Substitutions in a helical minibinder directed at a tail terminator protein

The target was a tail terminator protein, with the sequence: MKPPDLHTLVAHHLAELLGVPVVSTRPEGDKVPPKFVRIISTGGAGRYGRVFQGIQLTISSYAGSAATARDLAMQVDEAMNGLPVSALPVSKVTGNTPSDDPDPDTQQARHTATYQLTTIIR

The starting minibinder, of 63 residues, had the sequence: SREEYLKKLVDILDDIAEFVIENIKDKELRAKLLLNISSTTEPIVKEIKKIEEEKRRKGGGSQ

The two are predicted to dock like this:
């Protein structure tokens, strides 16, 4: 059995739980949602034997103000730390505290954190 | 050799993980067990990779 696409599974999980769009590519133009989350796969430690794999996701929370972006990022943080008891194939999550990280191209308010996930790949 | 018994240890830990995945239905207990197993497996795999890297350097990386 091939390993599940955890990026996609986490994106769907967060979108459903938080009620905001979760995307890999930042929306542009006149259709940008007032709040959204962006997930980028940024590597990871790789496989640990035949059962576990380490992956890294960088998750950015966008909103209309820094305070609102921080609130969204803290909701994401809670959801990410809950993954090991969810239905998703994740056994461990470690991450940093979300930090203020305005988008340098658009100046949109944004908070960003990076998460290391140990995934179950059997 | 050291590498051989470390690989065997990883296989044993993986067998235990598979047992937990298949048999433990309590999500909280399962999560705790898999966290512990993966946290034990990770440094052992890193050590195996380190041994294999050292072999490649001493072997001159031929072919």
């Amino acid at each position: 059995m091939k390993p599940p696409d955890l990026h996609t599974l986490v994106a769907h999980h967060l979108a459903e739980l938080l009620g905001v769009p979760v995307v890999s590519t930042r929306p542009e133009g006149d259709k940008v949602p007032p709040k959204f989350v962006r997930i980028i796969s940024t590597g990871g430690a790789g496989r640990y034997g035949r059962v576990f794999q380490g992956i890294q996701l960088t998750i950015s929370s966008y909103a209309g103000s820094a305070a609102t972006a921080r609130d969204l990022a803290m909701q994401v943080d809670e959801a990410m730390n809950g993954l090991p008891v969810s239905a998703l194939p994740v056994s461990k999550v470690t991450g940093n505290t979300p930090s203020d990280d305005p988008d340098p191209d658009t100046q949109q308010a944004r908070h960003t954190a990076t998460y290391q996930l140990t995934t179950i790949i059997r | 050799s050291r590498e051989e018994y470390l690989k065997k240890l990883v296989d044993i830990l993986d067998d235990i993980a598979e047992f937990v995945i298949e048999n433990i239905k309590d999500k909280e207990l399962r999560a705790k067990l898999l966290l512990n197993i993966s946290s034990t497996t990770e440094p052992i795999v890193k050590e195996i990779k380190k041994i294999e890297e050292e072999k490649r350097r001493k072997g001159g990386g031929s072919q």

The site comprised the target's strand residues Y48, F52, S91, K92, T118 and I120, loop residues G49, R50, V51 and R122, and helical residues P84 and V85. The binder's first helix covered V51 and presented acidic side chains to the two arginines, while its second lay across the two aromatic rings. All structures and binding effects were computed rather than measured, and may be mistaken. Each design was made from, and compared with, the best one so far, termed the reference; substitutions always refer to the binder.

1. Relative to the starting reference, L34->A, L35->F and E42->M together gave a poorer predicted binder. In the second helix, L34 had grazed the target's F52, S91 and I120, L35 had rested against its K92, and E42 against its Y48. The variant could not be placed reliably on the target, so its contacts were unknown and no single substitution could be blamed.

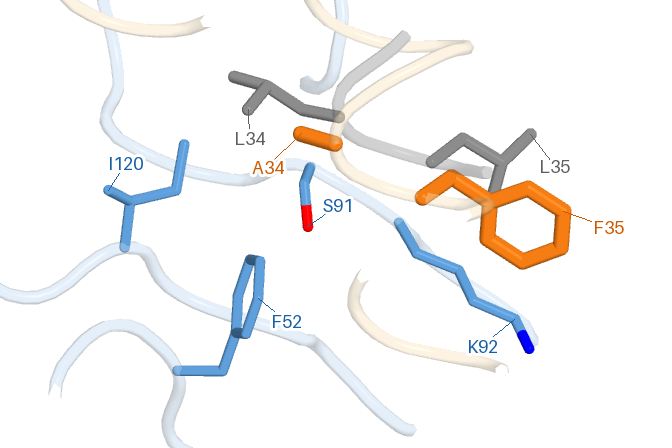
L34->A and L35->F, with old side chains in gray, new ones in orange, and target F52, S91, K92 and I120 in blue. Each close-up shows one of several predicted models, with close polar atoms joined by dashes; a bond that most other predictions lack is treated as absent in the text.

2. Under E42->V, the predicted affinity moved sharply upward. Both side chains lay against target Y48, but with valine the neighbouring binder residue T41 also met target F52. A compact nonpolar group probably suited the aromatic surface better than a carboxylate, which is costly to shield from water. This design became the reference.

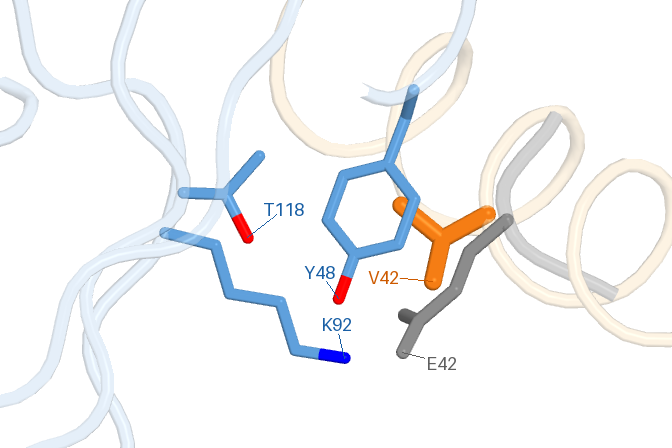
E42->V beside target Y48, K92 and T118.

3. With I21->L, computed binding stayed about where it was. Leucine in the first helix lay against target I120 and R122, as isoleucine had, suggesting that this patch accepted either branching pattern in a nonpolar side chain of that size. The reference was unchanged.

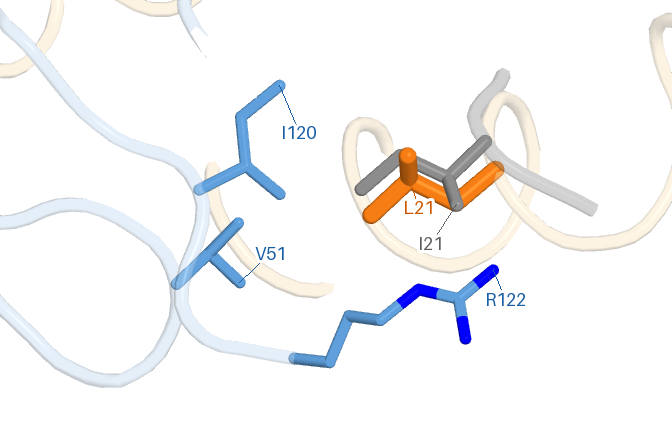
I21->L beside target V51, I120 and R122.

4. E22->D was predicted to leave the binder binding about as tightly. The shorter acid no longer rested against target R122 but kept the salt bridge to it, so the extra reach of glutamate appeared dispensable at this first-helix position. The substitution was not adopted here.

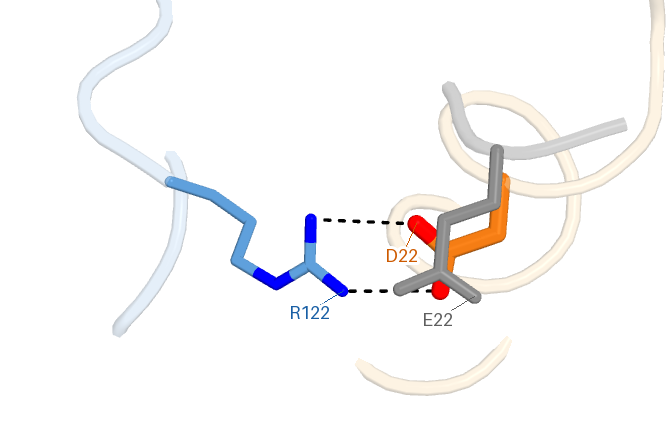
E22->D beside target R122.

5. With E18->L and I37->Y, the modelled binder held the target less firmly. Leucine at 18 still met target V51 but gave up salt bridges to R50 and R122. In the second helix, tyrosine only grazed target F52, against which I37 had sat. Lost charge pairing or poorer nonpolar fit could each have been responsible, and neither change was kept.

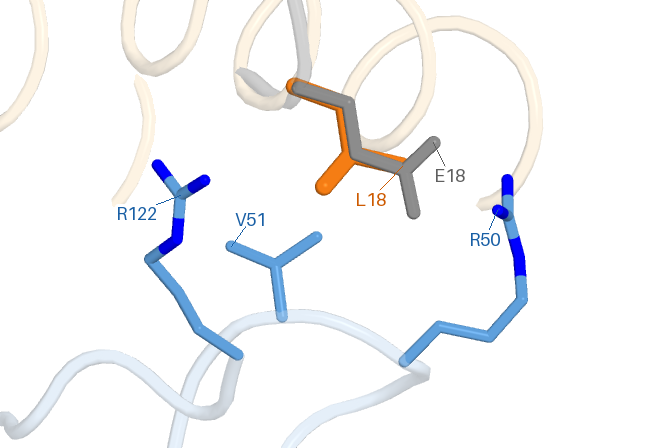
E18->L beside target R50, V51 and R122.

6. V42->D was predicted to be strongly detrimental to binding relative to the reference. Valine had covered target Y48, whereas the aspartate variant had no dependable placement. Together with the second design, this suggested that an acid of either length was poorly suited beside that ring. V42 was retained.

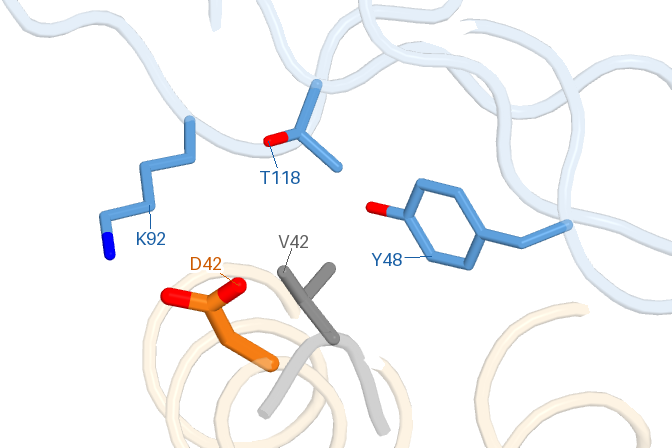
V42->D with target Y48, K92 and T118.

7. Relative to the reference, E18->Y, S39->E and K49->F made a much poorer predicted binder. E18 had formed salt bridges with target R50 and R122, while in the second helix S39 had only skimmed target K92, and K49 target A45 and R47. Tyrosine could not supply those salt bridges, but with no reliable bound structure the cause remained open. The design was discarded.

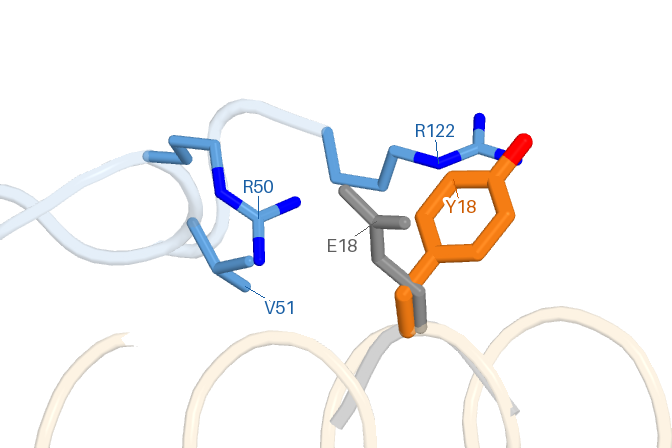
E18->Y, with the variant laid onto the earlier design's pose, beside target R50, V51 and R122.

8. Under V10->I and V42->E, the computed affinity moved steeply downward. Position 10 in the first helix brushed target G49 with either side chain. Glutamate at 42 still lay against target Y48, but binder T41 lost target F52. Because this reversed the second design, V42->E was the likely cause, and the reference stood.

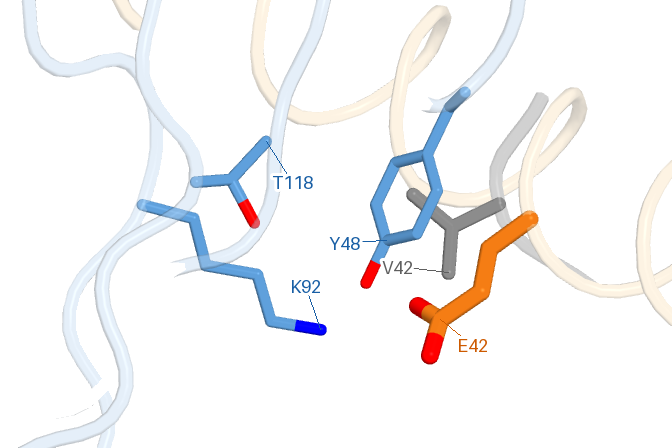
V42->E beside target Y48, K92 and T118.

9. With I21->L, E22->D and G61->P, predicted binding went up. L21 kept its contacts with target I120 and R122, D22 kept the salt bridge to R122, and binder K46 newly reached target Y48. Position 61, in the terminal loop, made no lasting contact before or after. The first two substitutions had been neutral singly, so the gain might have reflected their combination or a stiffening of the loop by proline; the contacts did not settle which. All three entered the new reference.

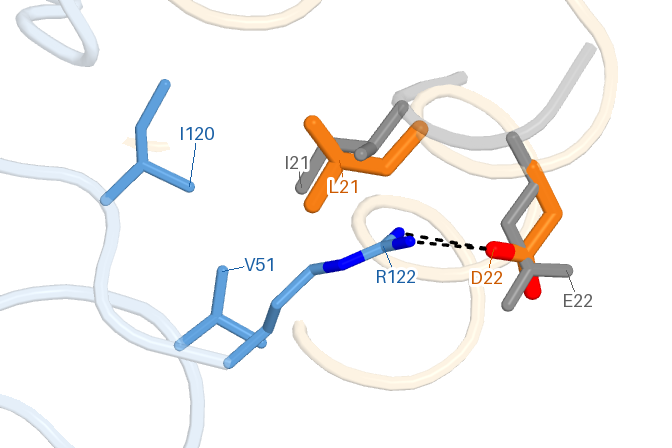
I21->L and E22->D beside target V51, I120 and R122.

10. D14->N, D22->E and V42->E were expected to leave the binder binding far less tightly. In the first helix, D14 had lain against target R50 and V51 and hydrogen-bonded to the R50 backbone; the variant could not be positioned with confidence. Exchanging the acids at 22 had mattered little before, whereas glutamate at 42 might alone have explained the loss. The effect of D14->N was therefore unresolved, and nothing was carried forward.

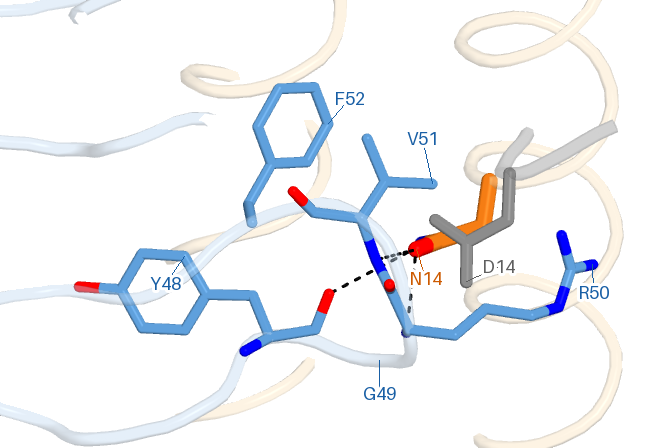
D14->N with target Y48, G49, R50, V51 and F52.

11. With L35->S, the binder was predicted to hold the target less firmly. Leucine had leaned on target K92, whereas serine merely brushed target S91. Lysine has a long hydrocarbon stem beneath its charge, which a small polar residue presumably could not cover. L35 was retained.

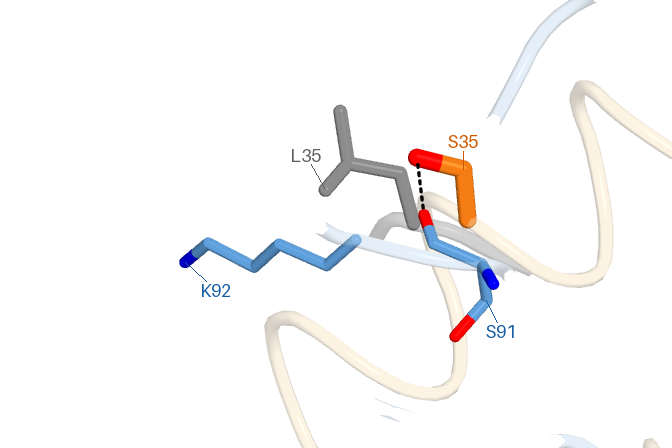
L35->S beside target S91 and K92.

12. G60->L was computed to be roughly neutral for binding. Neither residue made persistent contact with the target from the terminal loop. Binder E18 regained a salt bridge to target R122, without evident benefit, and the reference was unchanged.

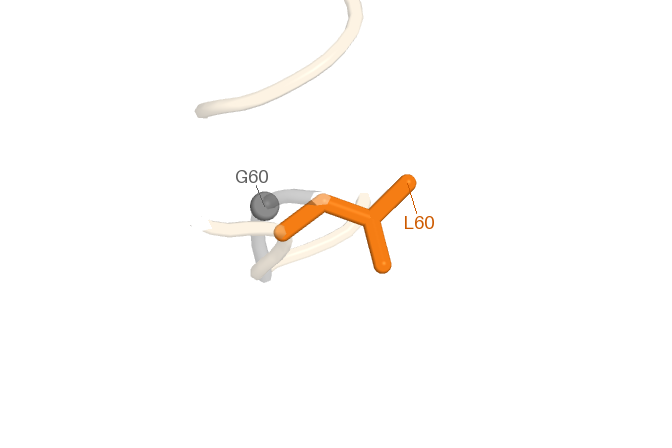
G60->L, with no target residue close enough to be drawn.

13. Relative to the reference, S39->T made a poorer predicted binder. Both side chains only skimmed target K92, so the contacts did not explain the result. Threonine's β-branch may have fitted less comfortably at this point in the second helix. Serine was kept.

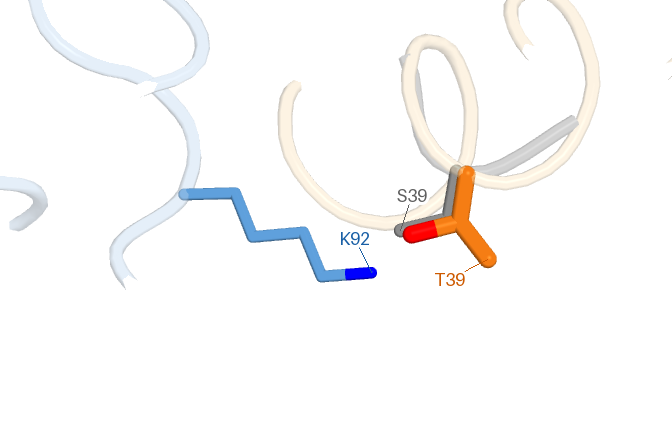
S39->T beside target K92.

14. Under D11->Q and E18->D, the predicted affinity scarcely moved. In the first helix, the backbone hydrogen bond from position 11 to target R50 gave way to a glancing contact. Aspartate at 18 lost target V51 but formed salt bridges with both R50 and R122. The changes may have been individually minor or may have offset each other; neither was adopted.

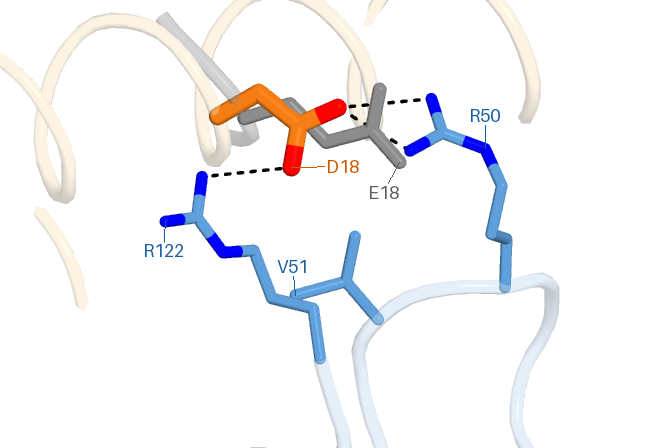
E18->D beside target R50, V51 and R122.

15. With A17->E, A31->R and I37->A, modelled binding went down markedly. Glutamate placed a charge against target V51 and F52, where the first helix had presented alanine, and A37 hardly reached F52. In the second helix, A31 had grazed target P84, whereas arginine hydrogen-bonded to the target backbone at S86, A87 and L88. Other contacts shifted, with binder D14 and E18 leaving target V51, and L21 exchanging target I120 for V51. The new hydrogen bonds plausibly failed to offset a disturbed nonpolar centre, although no substitution was isolated. The reference stood.

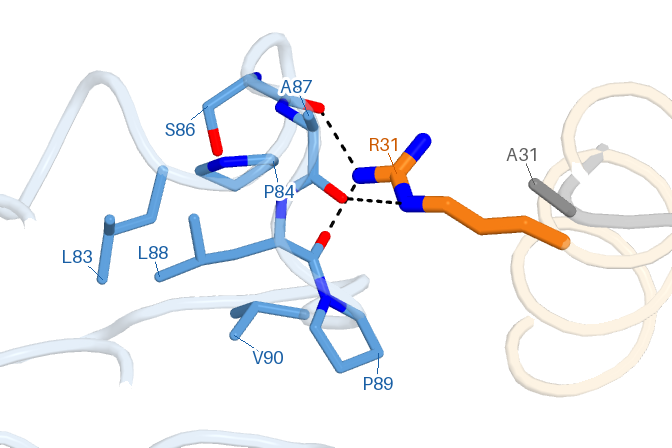
A31->R, with the old binder laid onto the new pose, beside target L83, P84 and S86 to V90.

16. P43->A and I44->T were predicted to leave the binder binding more tightly. Neither second-helix position contacted the target steadily before or after, but binder T41 gained contact with target Y48 as K46 lost it. The benefit was presumably indirect. Proline interrupts helical hydrogen bonding, so alanine may have regularised the helix beside V42, although a contribution from T44 could not be excluded. This design became the reference.

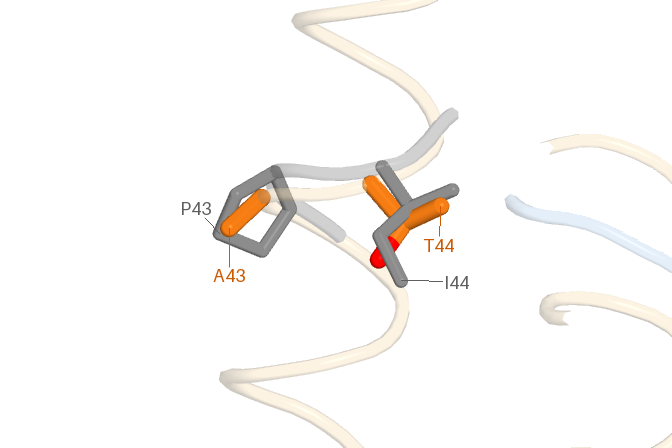
P43->A and I44->T, with no target residue close enough to be drawn.

17. With T41->I and V42->E, the modelled binder held the target far less firmly. Isoleucine preserved threonine's contacts with target Y48 and F52, and glutamate added a hydrogen bond to Y48 and a salt bridge to target K92. However, binder I37 lost target F52, and V45 lost target Y48. The polar gains apparently did not repay the nonpolar losses, consistent with earlier acids at 42, though T41->I was not examined alone. Neither was kept.

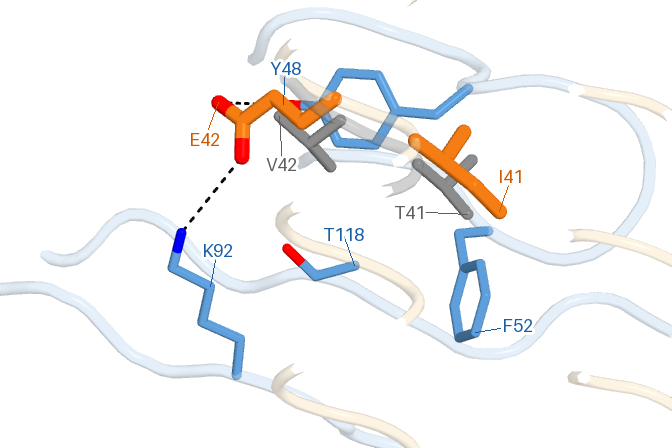
T41->I and V42->E beside target Y48, F52, K92 and T118.

The best design overall was the sixteenth, which carried I21->L, E22->D, E42->V, P43->A, I44->T and G61->P and was predicted to bind far better than the starting minibinder.

Its sequence was: SREEYLKKLVDILDDIAEFVLDNIKDKELRAKLLLNISSTTVATVKEIKKIEEEKRRKGGPSQ

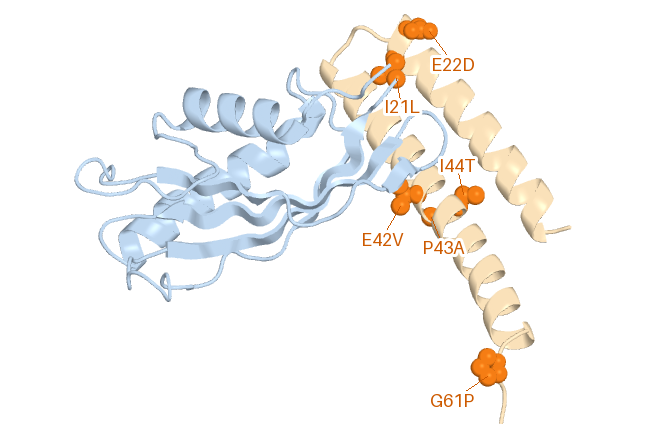
The final complex, with the target in pale blue, the binder in pale orange and side chains differing from the start as orange spheres.

Taken together, the predictions favoured an uncharged, closely fitting centre over the target's Y48, V51 and F52. Binder T41, V42 and V45 covered Y48, while A17, I37, S38 and T41 met F52. Valine at 42 had the clearest support from single substitutions. Beside this centre, the models preferred leucine to serine at 35 and serine to threonine at 39, both facing target K92, and accepted leucine or isoleucine at 21 against target I120.

Along the first helix, the favoured design paired D11, D15 and E18 with target R50 and D22 with target R122, while D14 hydrogen-bonded to the R50 backbone. Either acid served at 22, and apparently at 18. Positions without direct contact also deserved attention, since alanine at 43 with threonine at 44 was preferred to proline with isoleucine. Above all, the predictions argued against an acid at 42. More tentatively, because the substitutions came in groups, they argued against removing the acid at 18, charging position 17, making I37 much larger or smaller, or trading nonpolar contact with the target's aromatic rings for additional polar bonds.